Interviewer: What chemical problem does this site on the Holliday junction resolvase from Thermaceae pose?

Designer: A binder has to satisfy the backbone hydrogen bonds of the target's strands and cover many leucines and valines, while accommodating the charged side chains among them. Every structure and binding effect discussed here is computed, not measured.

Interviewer: The target sequence is: MKGKAPKRKGSRVEREVLALLREAGLEARRVPLSGSAPGYPGDLEVDIPGLGKVLVEVKARKRVALEAWLEGRGLLVLKPDRRPPLAVLPLQALLQLVQAGKEEA

The starting design, a 91-residue minibinder, is: MSPKEEVEFAEREGEEYAVPYDYKKLNSPRSQEILREMSRVLREMILEAGATLSVIEDSKGELAAVIRVPNSKEADELAQKFYEVAKKLVQ

Structure prediction before any mutation:
């Protein structure tokens, strides 16, 4: 067979995310780079009205303490000492926000 | 540090500010107005403050978006505003 180029990197989760983005009415596609380019590494590129092209990294991950909020909850903000905050929300909740902003524009 | 590593670090080393609204049950005109306000803040975080977006899958197969805010006072203020606006959905 051919060499061991990473041809399946994130393929199941990546396809699931792509499908959800497209169901929300967004144009999205895989990025040819493996996420090592300068600037933002990313597996997907999504055209979001009002934002332009947004690079999205997709990772399959183990447990995080955030799993409890995924039971239909909408937002968790993490504020680590001396580090920038993170905002975490279910993907569907993010898409809901994108849809609401699209109607405003 | 990767977005996944940042979430794991913040979980261990930081404070959590949870907003327990159920996004599946937001159907009123008031909740839609709040969602639009959240969307405007999100837009500012990305376009003005340089926030980035990642998607992770948790151990149960659920997908989450992670918005990483860069280290700046402007970005901190926008992240706080995002949280404060989201709290209106619980009230």
């Amino acid at each position: 067979m051919k060499g061991k180029a990473p041809k399946r990197k994130g393929s199941r989760v990546e396809r699931e995310v792509l499908a959800l983005l497209r169901e929300a009415g967004l144009e999205a596609r895989r990025v040819p780079l493996s996420g090592s380019a300068p600037g933002y590494p990313g597996d997907l590129e999504v055209d979001i009205p009002g934002l332009g092209k947004v690079l999205v990294e997709v990772k399959a991950r183990k447990r995080v303490a955030l799993e409890a909020w995924l039971e239909g909850r909408g937002l968790l903000v993490l504020k680590p000492d001396r580090r920038p905050p993170l905002a975490v929300l279910p993907l569907q909740a993010l898409l809901q926000l994108v849809q609401a902003g699209k109607e405003e524009a | 540090m990767s977005p996944k590593e940042e979430v794991e670090f913040a979980e261990r080393e930081g404070e959590e500010y949870a907003v327990p609204y159920d996004y599946k049950k937001l159907n009123s005109p008031r909740s839609q107005e709040i969602l639009r306000e959240m969307s405007r803040v999100l837009r500012e975080m990305i376009l003005e403050a340089g926030a980035t977006l990642s998607v992770i899958e948790d151990s149960k197969g659920e997908l989450a978006a992670v918005i990483r805010v860069p280290n700046s006072k402007e970005a901190d203020e926008l992240a706080q505003k995002f949280y404060e606006v989201a709290k209106k959905l619980v009230q």

With that as the baseline, what does S39G do?

Designer: Ser39, in the binder's second helix, hydrogen-bonds to the backbone of target Leu97. Predicted binding stays about the same. Glycine only grazes Leu97, so that hydrogen bond seems to contribute little. A mutant that merely ties is not carried forward.

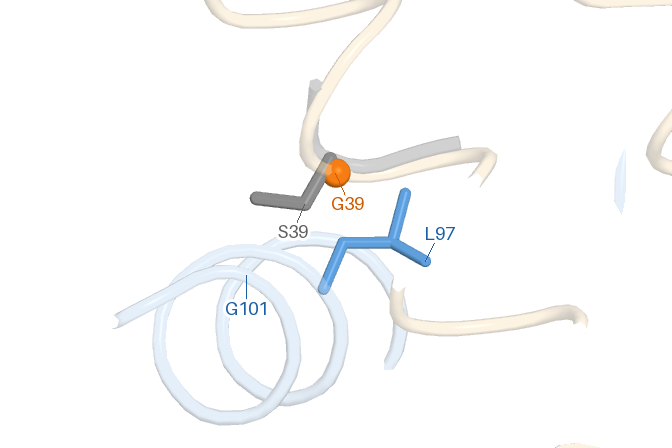
S39G near target Leu97 and Gly101, with the old side chain gray, the new one orange and target residues blue. Throughout, dashed lines are the polar contacts of just the one model drawn; only those that persist from model to model count as bonds in the text.

Interviewer: What about E57K, in the second strand?

Designer: Binder Glu57 forms a salt bridge with target Arg12, touches Val13, sits near the like-charged Glu16 and pairs with the backbones of Lys59 and Arg61. The mutant is an equivalent predicted binder. Lysine bridges to target Glu16 instead and loses the Arg61 pairing. Trading one salt bridge for another probably evens out.

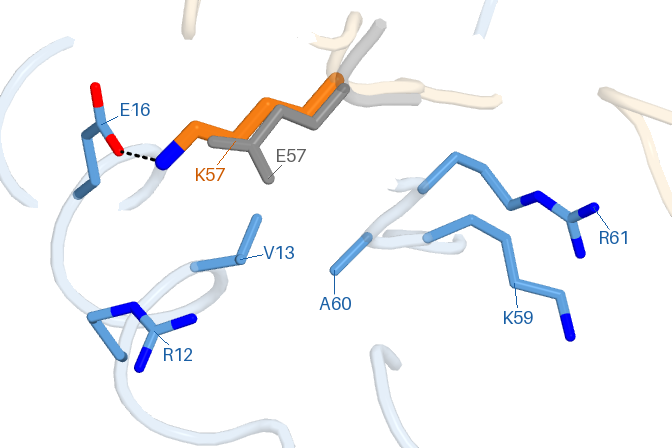
E57K with target Arg12, Val13, Glu16, Lys59 and Arg61.

Interviewer: And A10Y?

Designer: Ala10, in the binder's first helix, rests against target Leu78 and Pro80. The modelled interface is no better or worse. Tyrosine also reaches target Arg83 through Leu86 and hydrogen-bonds to the Pro84 backbone. The contacts don't explain why this brings no benefit.

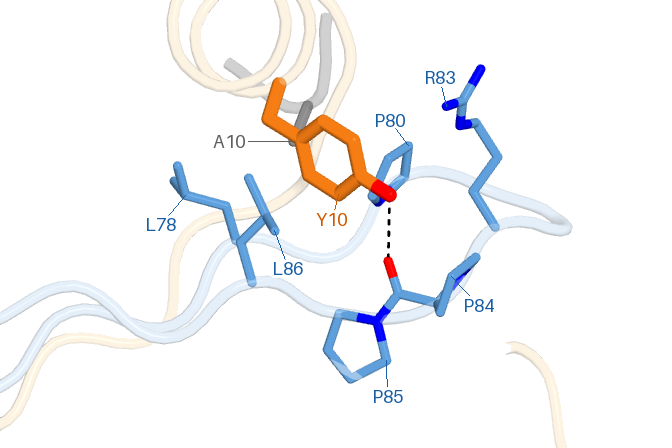
A10Y with target Leu78, Pro80 and Arg83 through Leu86.

Interviewer: How does E16I fare?

Designer: The binder's Glu16, in the first strand, lies against target Leu76 and Leu78. Predicted binding holds steady. Isoleucine keeps only Leu78, so its greater hydrophobicity may be offset by a less complete fit.

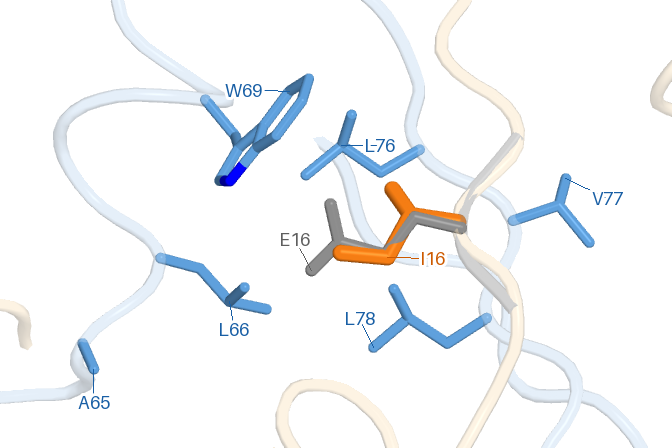
E16I with target Trp69, Leu76 and Leu78.

Interviewer: What happens with Y23F?

Designer: Tyr23, in a binder loop, touches target Pro90, Gln92 and Ala93, and its backbone hydrogen-bonds to Gln96. The change is predicted to be neutral. Phenylalanine retains that bond and much of the packing, suggesting that the hydroxyl is dispensable.

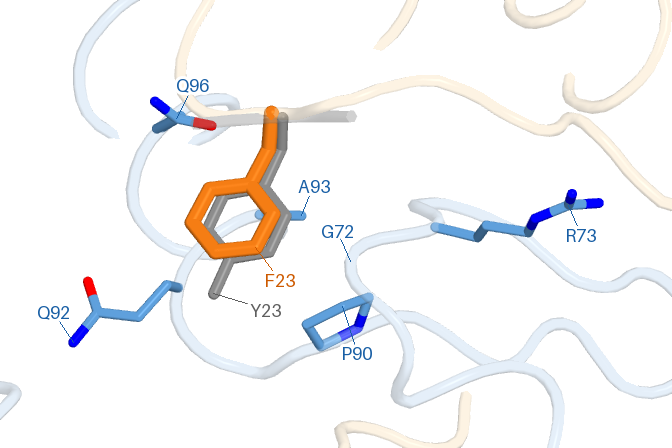
Y23F with target Pro90, Gln92, Ala93 and Gln96.

Interviewer: And R43K together with D76S?

Designer: Binder Arg43, in the second helix, leans on target Leu51, while Asp76, in the third, forms a salt bridge with target Lys79. Expected binding hardly moves. Lysine still meets Leu51, but serine has no lasting contact, so the bridge appears unnecessary here.

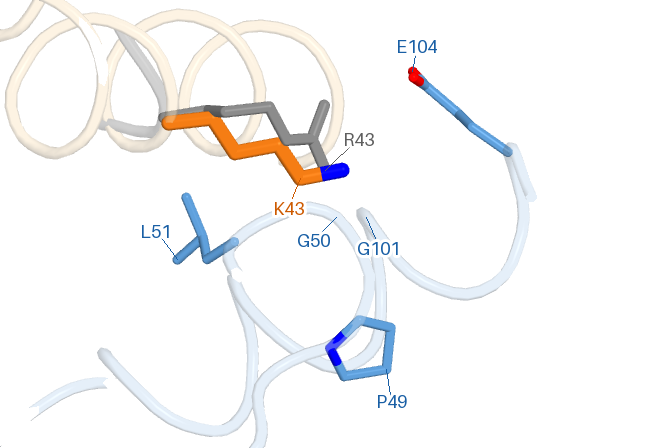
R43K with target Gly50, Leu51 and Glu104.

Interviewer: What does R43K do alone?

Designer: It replaces the same arginine against target Leu51, and predicted binding is again level. Lysine preserves the contact, probably because either residue offers a long hydrocarbon stem.

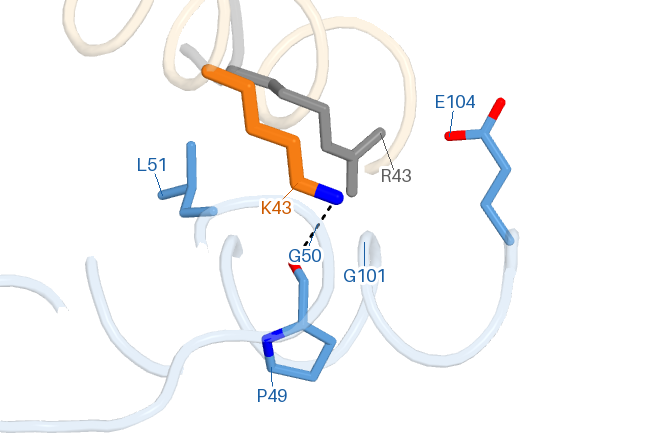
R43K with target Pro49, Leu51 and Gly101.

Interviewer: What about K4E?

Designer: Lys4, in the binder's first helix, lies against target Arg61. This change is predicted to improve binding, and it enters the baseline. Glutamate only brushes target Lys59, Arg61, Arg63 and Val64, but that stretch is strongly positive, so replacing repulsion with attraction is the likely reason. Elsewhere, binder Glu11 gains a hydrogen bond to target Trp69.

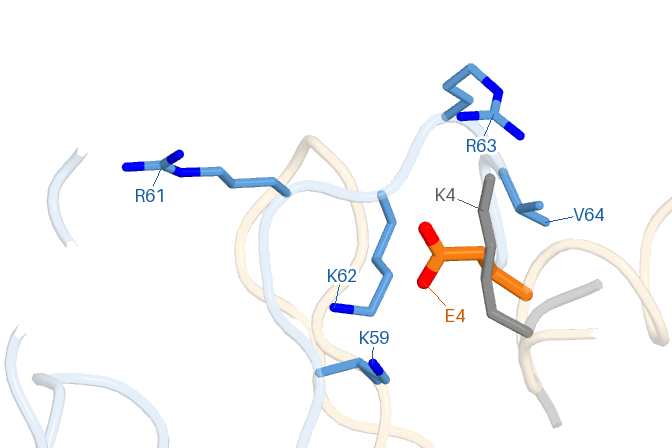
K4E with target Lys59, Arg61, Lys62, Arg63 and Val64.

Interviewer: How does V69L compare with that baseline?

Designer: Val69, in the loop after the binder's third strand, touches target Pro85. The two designs are comparable predicted binders. Leucine keeps the contact and adds a backbone hydrogen bond to Pro85, but binder Arg68 loses a salt bridge to target Glu57. Gains and losses may cancel.

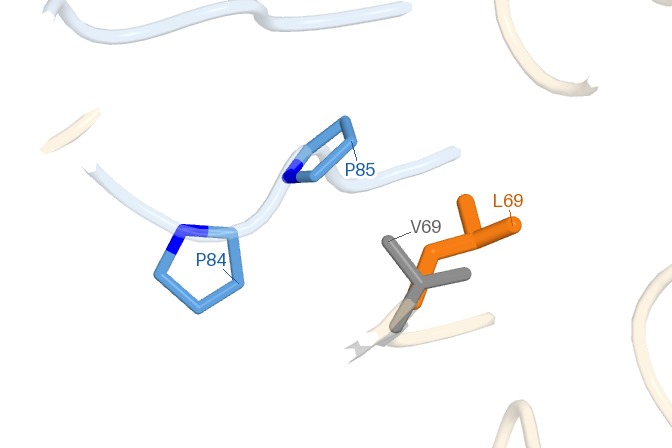
V69L with target Pro84 and Pro85.

Interviewer: And R36V?

Designer: Arg36, in the binder's second helix, meets target Ala100 and Glu104. Modelled binding is essentially unaltered. Valine touches both, which suggests that this position needs neither arginine's length nor its charge.

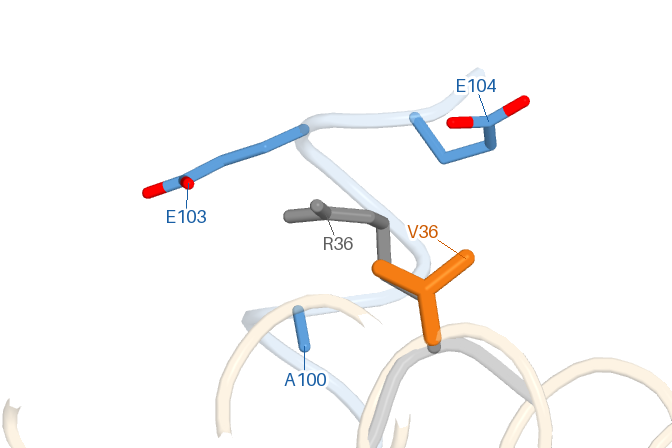
R36V with target Ala100, Glu103 and Glu104.

Interviewer: What comes of D76W?

Designer: In this baseline, binder Asp76 only skims target Pro85. The change makes no appreciable difference to predicted binding. Tryptophan spreads over target Lys79, Pro84 and Pro85, but covering that patch apparently earns little.

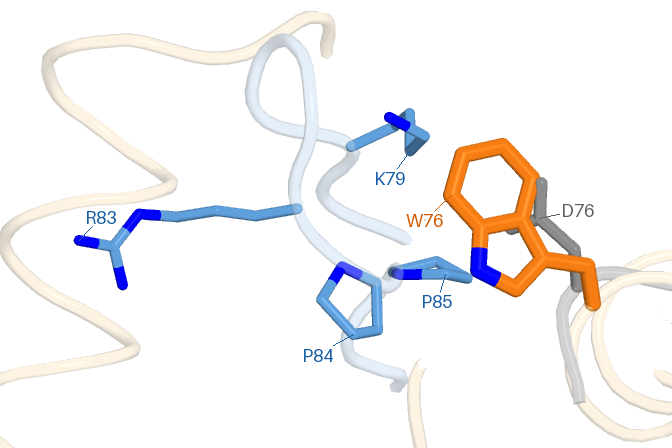
D76W with target Lys79, Pro84 and Pro85.

Interviewer: What about E11L combined with V69L?

Designer: Binder Glu11, in the first helix, touches and hydrogen-bonds to target Trp69, and binder Val69 sits on target Pro85. The mutant is a better predicted binder, so both changes are kept. Leu11 settles against target Leu66 and Leu78, while binder Leu69 adds the backbone bond to Pro85. Since V69L alone is neutral, E11L probably supplies the gain, perhaps with help from its partner. A nonpolar side chain plausibly suits those leucines better than a carboxylate, which is costly to remove from water.

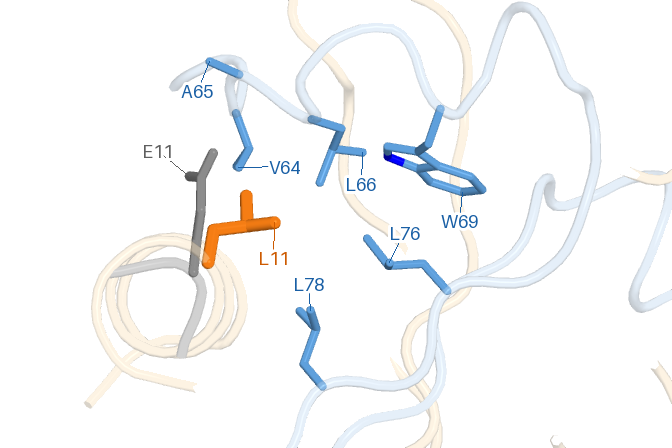
E11L with target Leu66, Trp69 and Leu78.

Interviewer: How does Y17E fare?

Designer: Tyr17, in the binder's first strand, pairs with the backbone of target Val77 and lies across Val77 and Lys79. The modelled interface deteriorates, so tyrosine stays. Glutamate keeps the backbone bond but loses the packing, and forms no salt bridge with Lys79. The ring's coverage seems more useful than a potentially complementary charge.

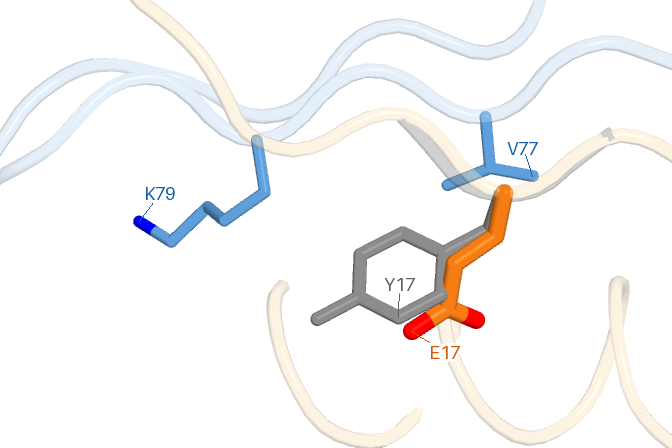
Y17E with target Val77 and Lys79.

Interviewer: And A65M?

Designer: Ala65, in the binder's third strand, pairs with the backbone of target Leu89 and touches Leu91 and Leu94. Methionine is predicted to boost binding and joins the baseline. It keeps the backbone bond and Leu94, and contacts target Val56 in place of Leu91. Its long, flexible side chain probably fills hydrophobic space that alanine leaves open. Binder Leu11 and Glu16 also gain contact with target Trp69.

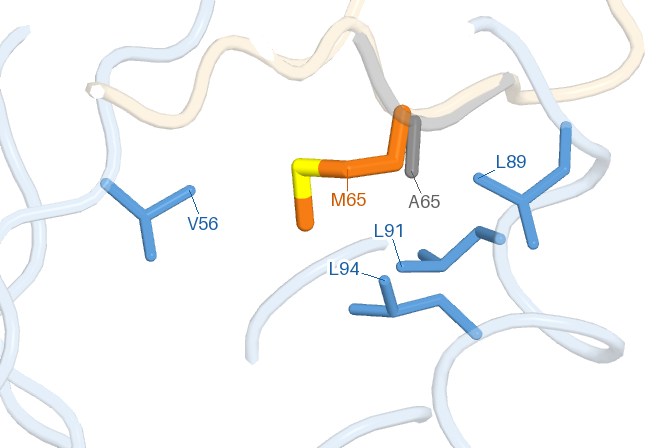
A65M with target Val56, Leu89, Leu91 and Leu94.

Interviewer: What does Y21L do?

Designer: Tyr21, in the loop after the binder's first strand, rests on target Gly74 and shares a backbone hydrogen bond with it. The change is predicted to impair binding and is dropped. Leucine still touches Gly74, but the bond disappears. The aromatic ring may help hold the loop in position for that pairing.

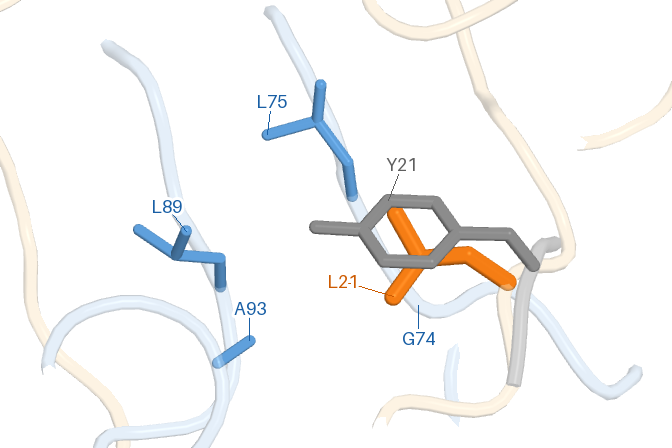
Y21L with target Gly74, Leu75, Leu89 and Ala93.

Interviewer: And D22F, next to it?

Designer: Binder Asp22 makes only glancing contact with target Arg73. The mutant is a far poorer predicted binder, so aspartate remains. Phenylalanine scarcely reaches target Gln96, and binder Tyr21 loses both its packing and its backbone bond with target Gly74. Aspartate may support the loop's shape, or offer a favorable charge near Arg73. A residue can evidently matter with little direct contact.

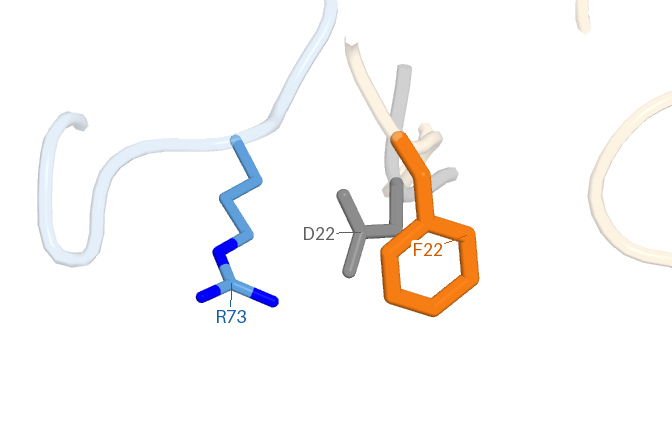
D22F with target Arg73.

Interviewer: What does E16I do on the present baseline?

Designer: Binder Glu16 now touches target Trp69 and Leu78 and hydrogen-bonds to the tryptophan. Predicted binding is once more about the same. Isoleucine gives up that bond but touches both residues, so nonpolar packing may compensate.

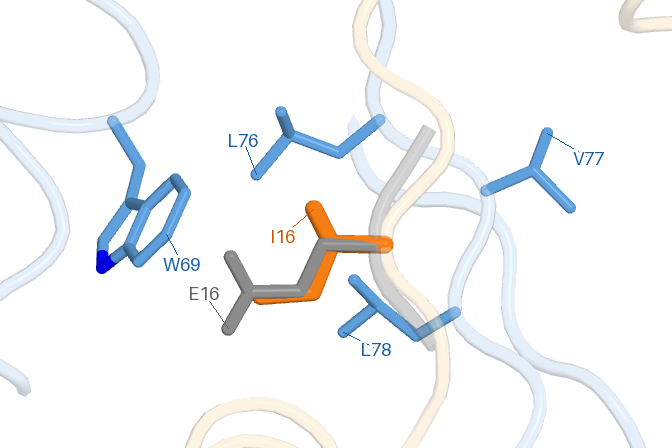
E16I with target Trp69, Leu76, Val77 and Leu78.

Interviewer: What about Y21F with M65V?

Designer: Binder Tyr21 has its packing and backbone bond with target Gly74, and binder Met65 contacts target Val56 and Leu94. Together the changes are predicted to diminish binding, and neither is kept. Phenylalanine preserves the Gly74 contacts and adds target Leu75. Valine touches target Leu91 and Leu94 but misses Val56. That shorter reach is a plausible cause, although neither change appears alone, so the missing hydroxyl could also matter.

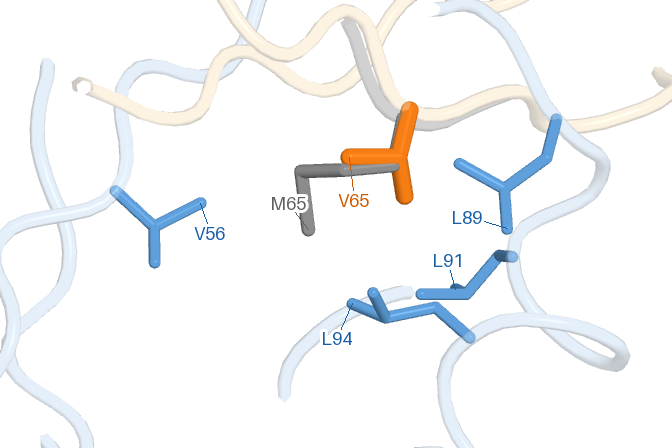
M65V with target Val56, Leu89, Leu91 and Leu94.

Interviewer: And L11M with S59K?

Designer: Binder Leu11 lies against target Trp69 and Leu78. Ser59, in a binder loop, hydrogen-bonds to target Glu67 and pairs with the Val64 backbone. The modelled interface is about as good as before, so the baseline stands. Methionine contacts target Leu66 and Leu78, while lysine keeps the Val64 pairing and exchanges the Glu67 bonds for contacts along target Arg63 to Ala65. Both may be adequate substitutes, or their effects may offset each other.

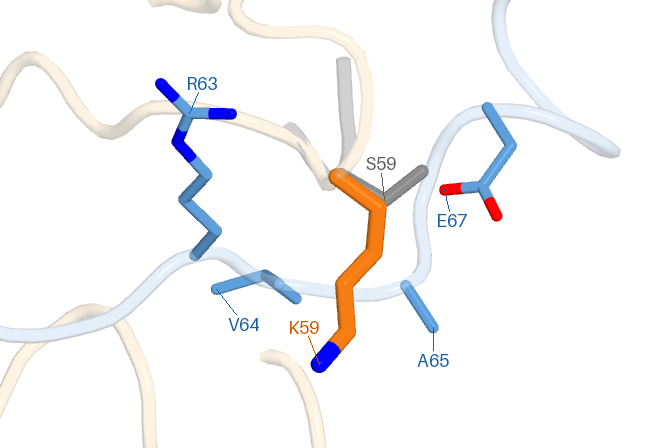
S59K with target Arg63, Val64, Ala65 and Glu67.

Interviewer: Which design is best overall?

Designer: The one carrying K4E, E11L, A65M and V69L. It is a far better predicted binder than the start, and its interface is modelled with confidence. Its sequence is: MSPEEEVEFALREGEEYAVPYDYKKLNSPRSQEILREMSRVLREMILEAGATLSVIEDSKGELAMVIRLPNSKEADELAQKFYEVAKKLVQ

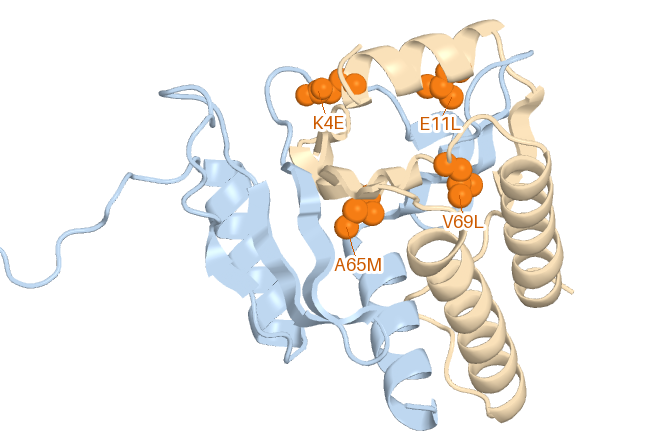
The whole final complex, with the target pale blue, the binder pale orange and the side chains that differ from the start as orange spheres.

Interviewer: So what does this target want from a binder?

Designer: The predictions favor a framework of backbone pairing. Binder positions 15, 17, 19 and 21 run along target Lys79 to Gly74, positions 53 and 55 meet target Glu57 and Lys59, and positions 63, 65, 67 and 69 follow target Leu91 to Pro85. The binder's second helix covers target Leu51 and Leu97.

On that framework, they favor an acidic residue at binder position 4, facing the target's basic loop, and a nonpolar one such as leucine at 11, near target Leu78, which is seen here alongside leucine at 69. Binder position 65 does best with a hydrophobic side chain long enough to reach target Val56. Aromatic rings at binder positions 17 and 21 and aspartate at 22 are worth keeping.

The predictions argue against glutamate at 17, leucine at 21, the pairing of Y21F with M65V, and especially phenylalanine at 22. Extra bulk at binder positions 10 or 76 adds contacts without improving predicted binding, so matching the local chemistry appears to count for more than touching more of the target.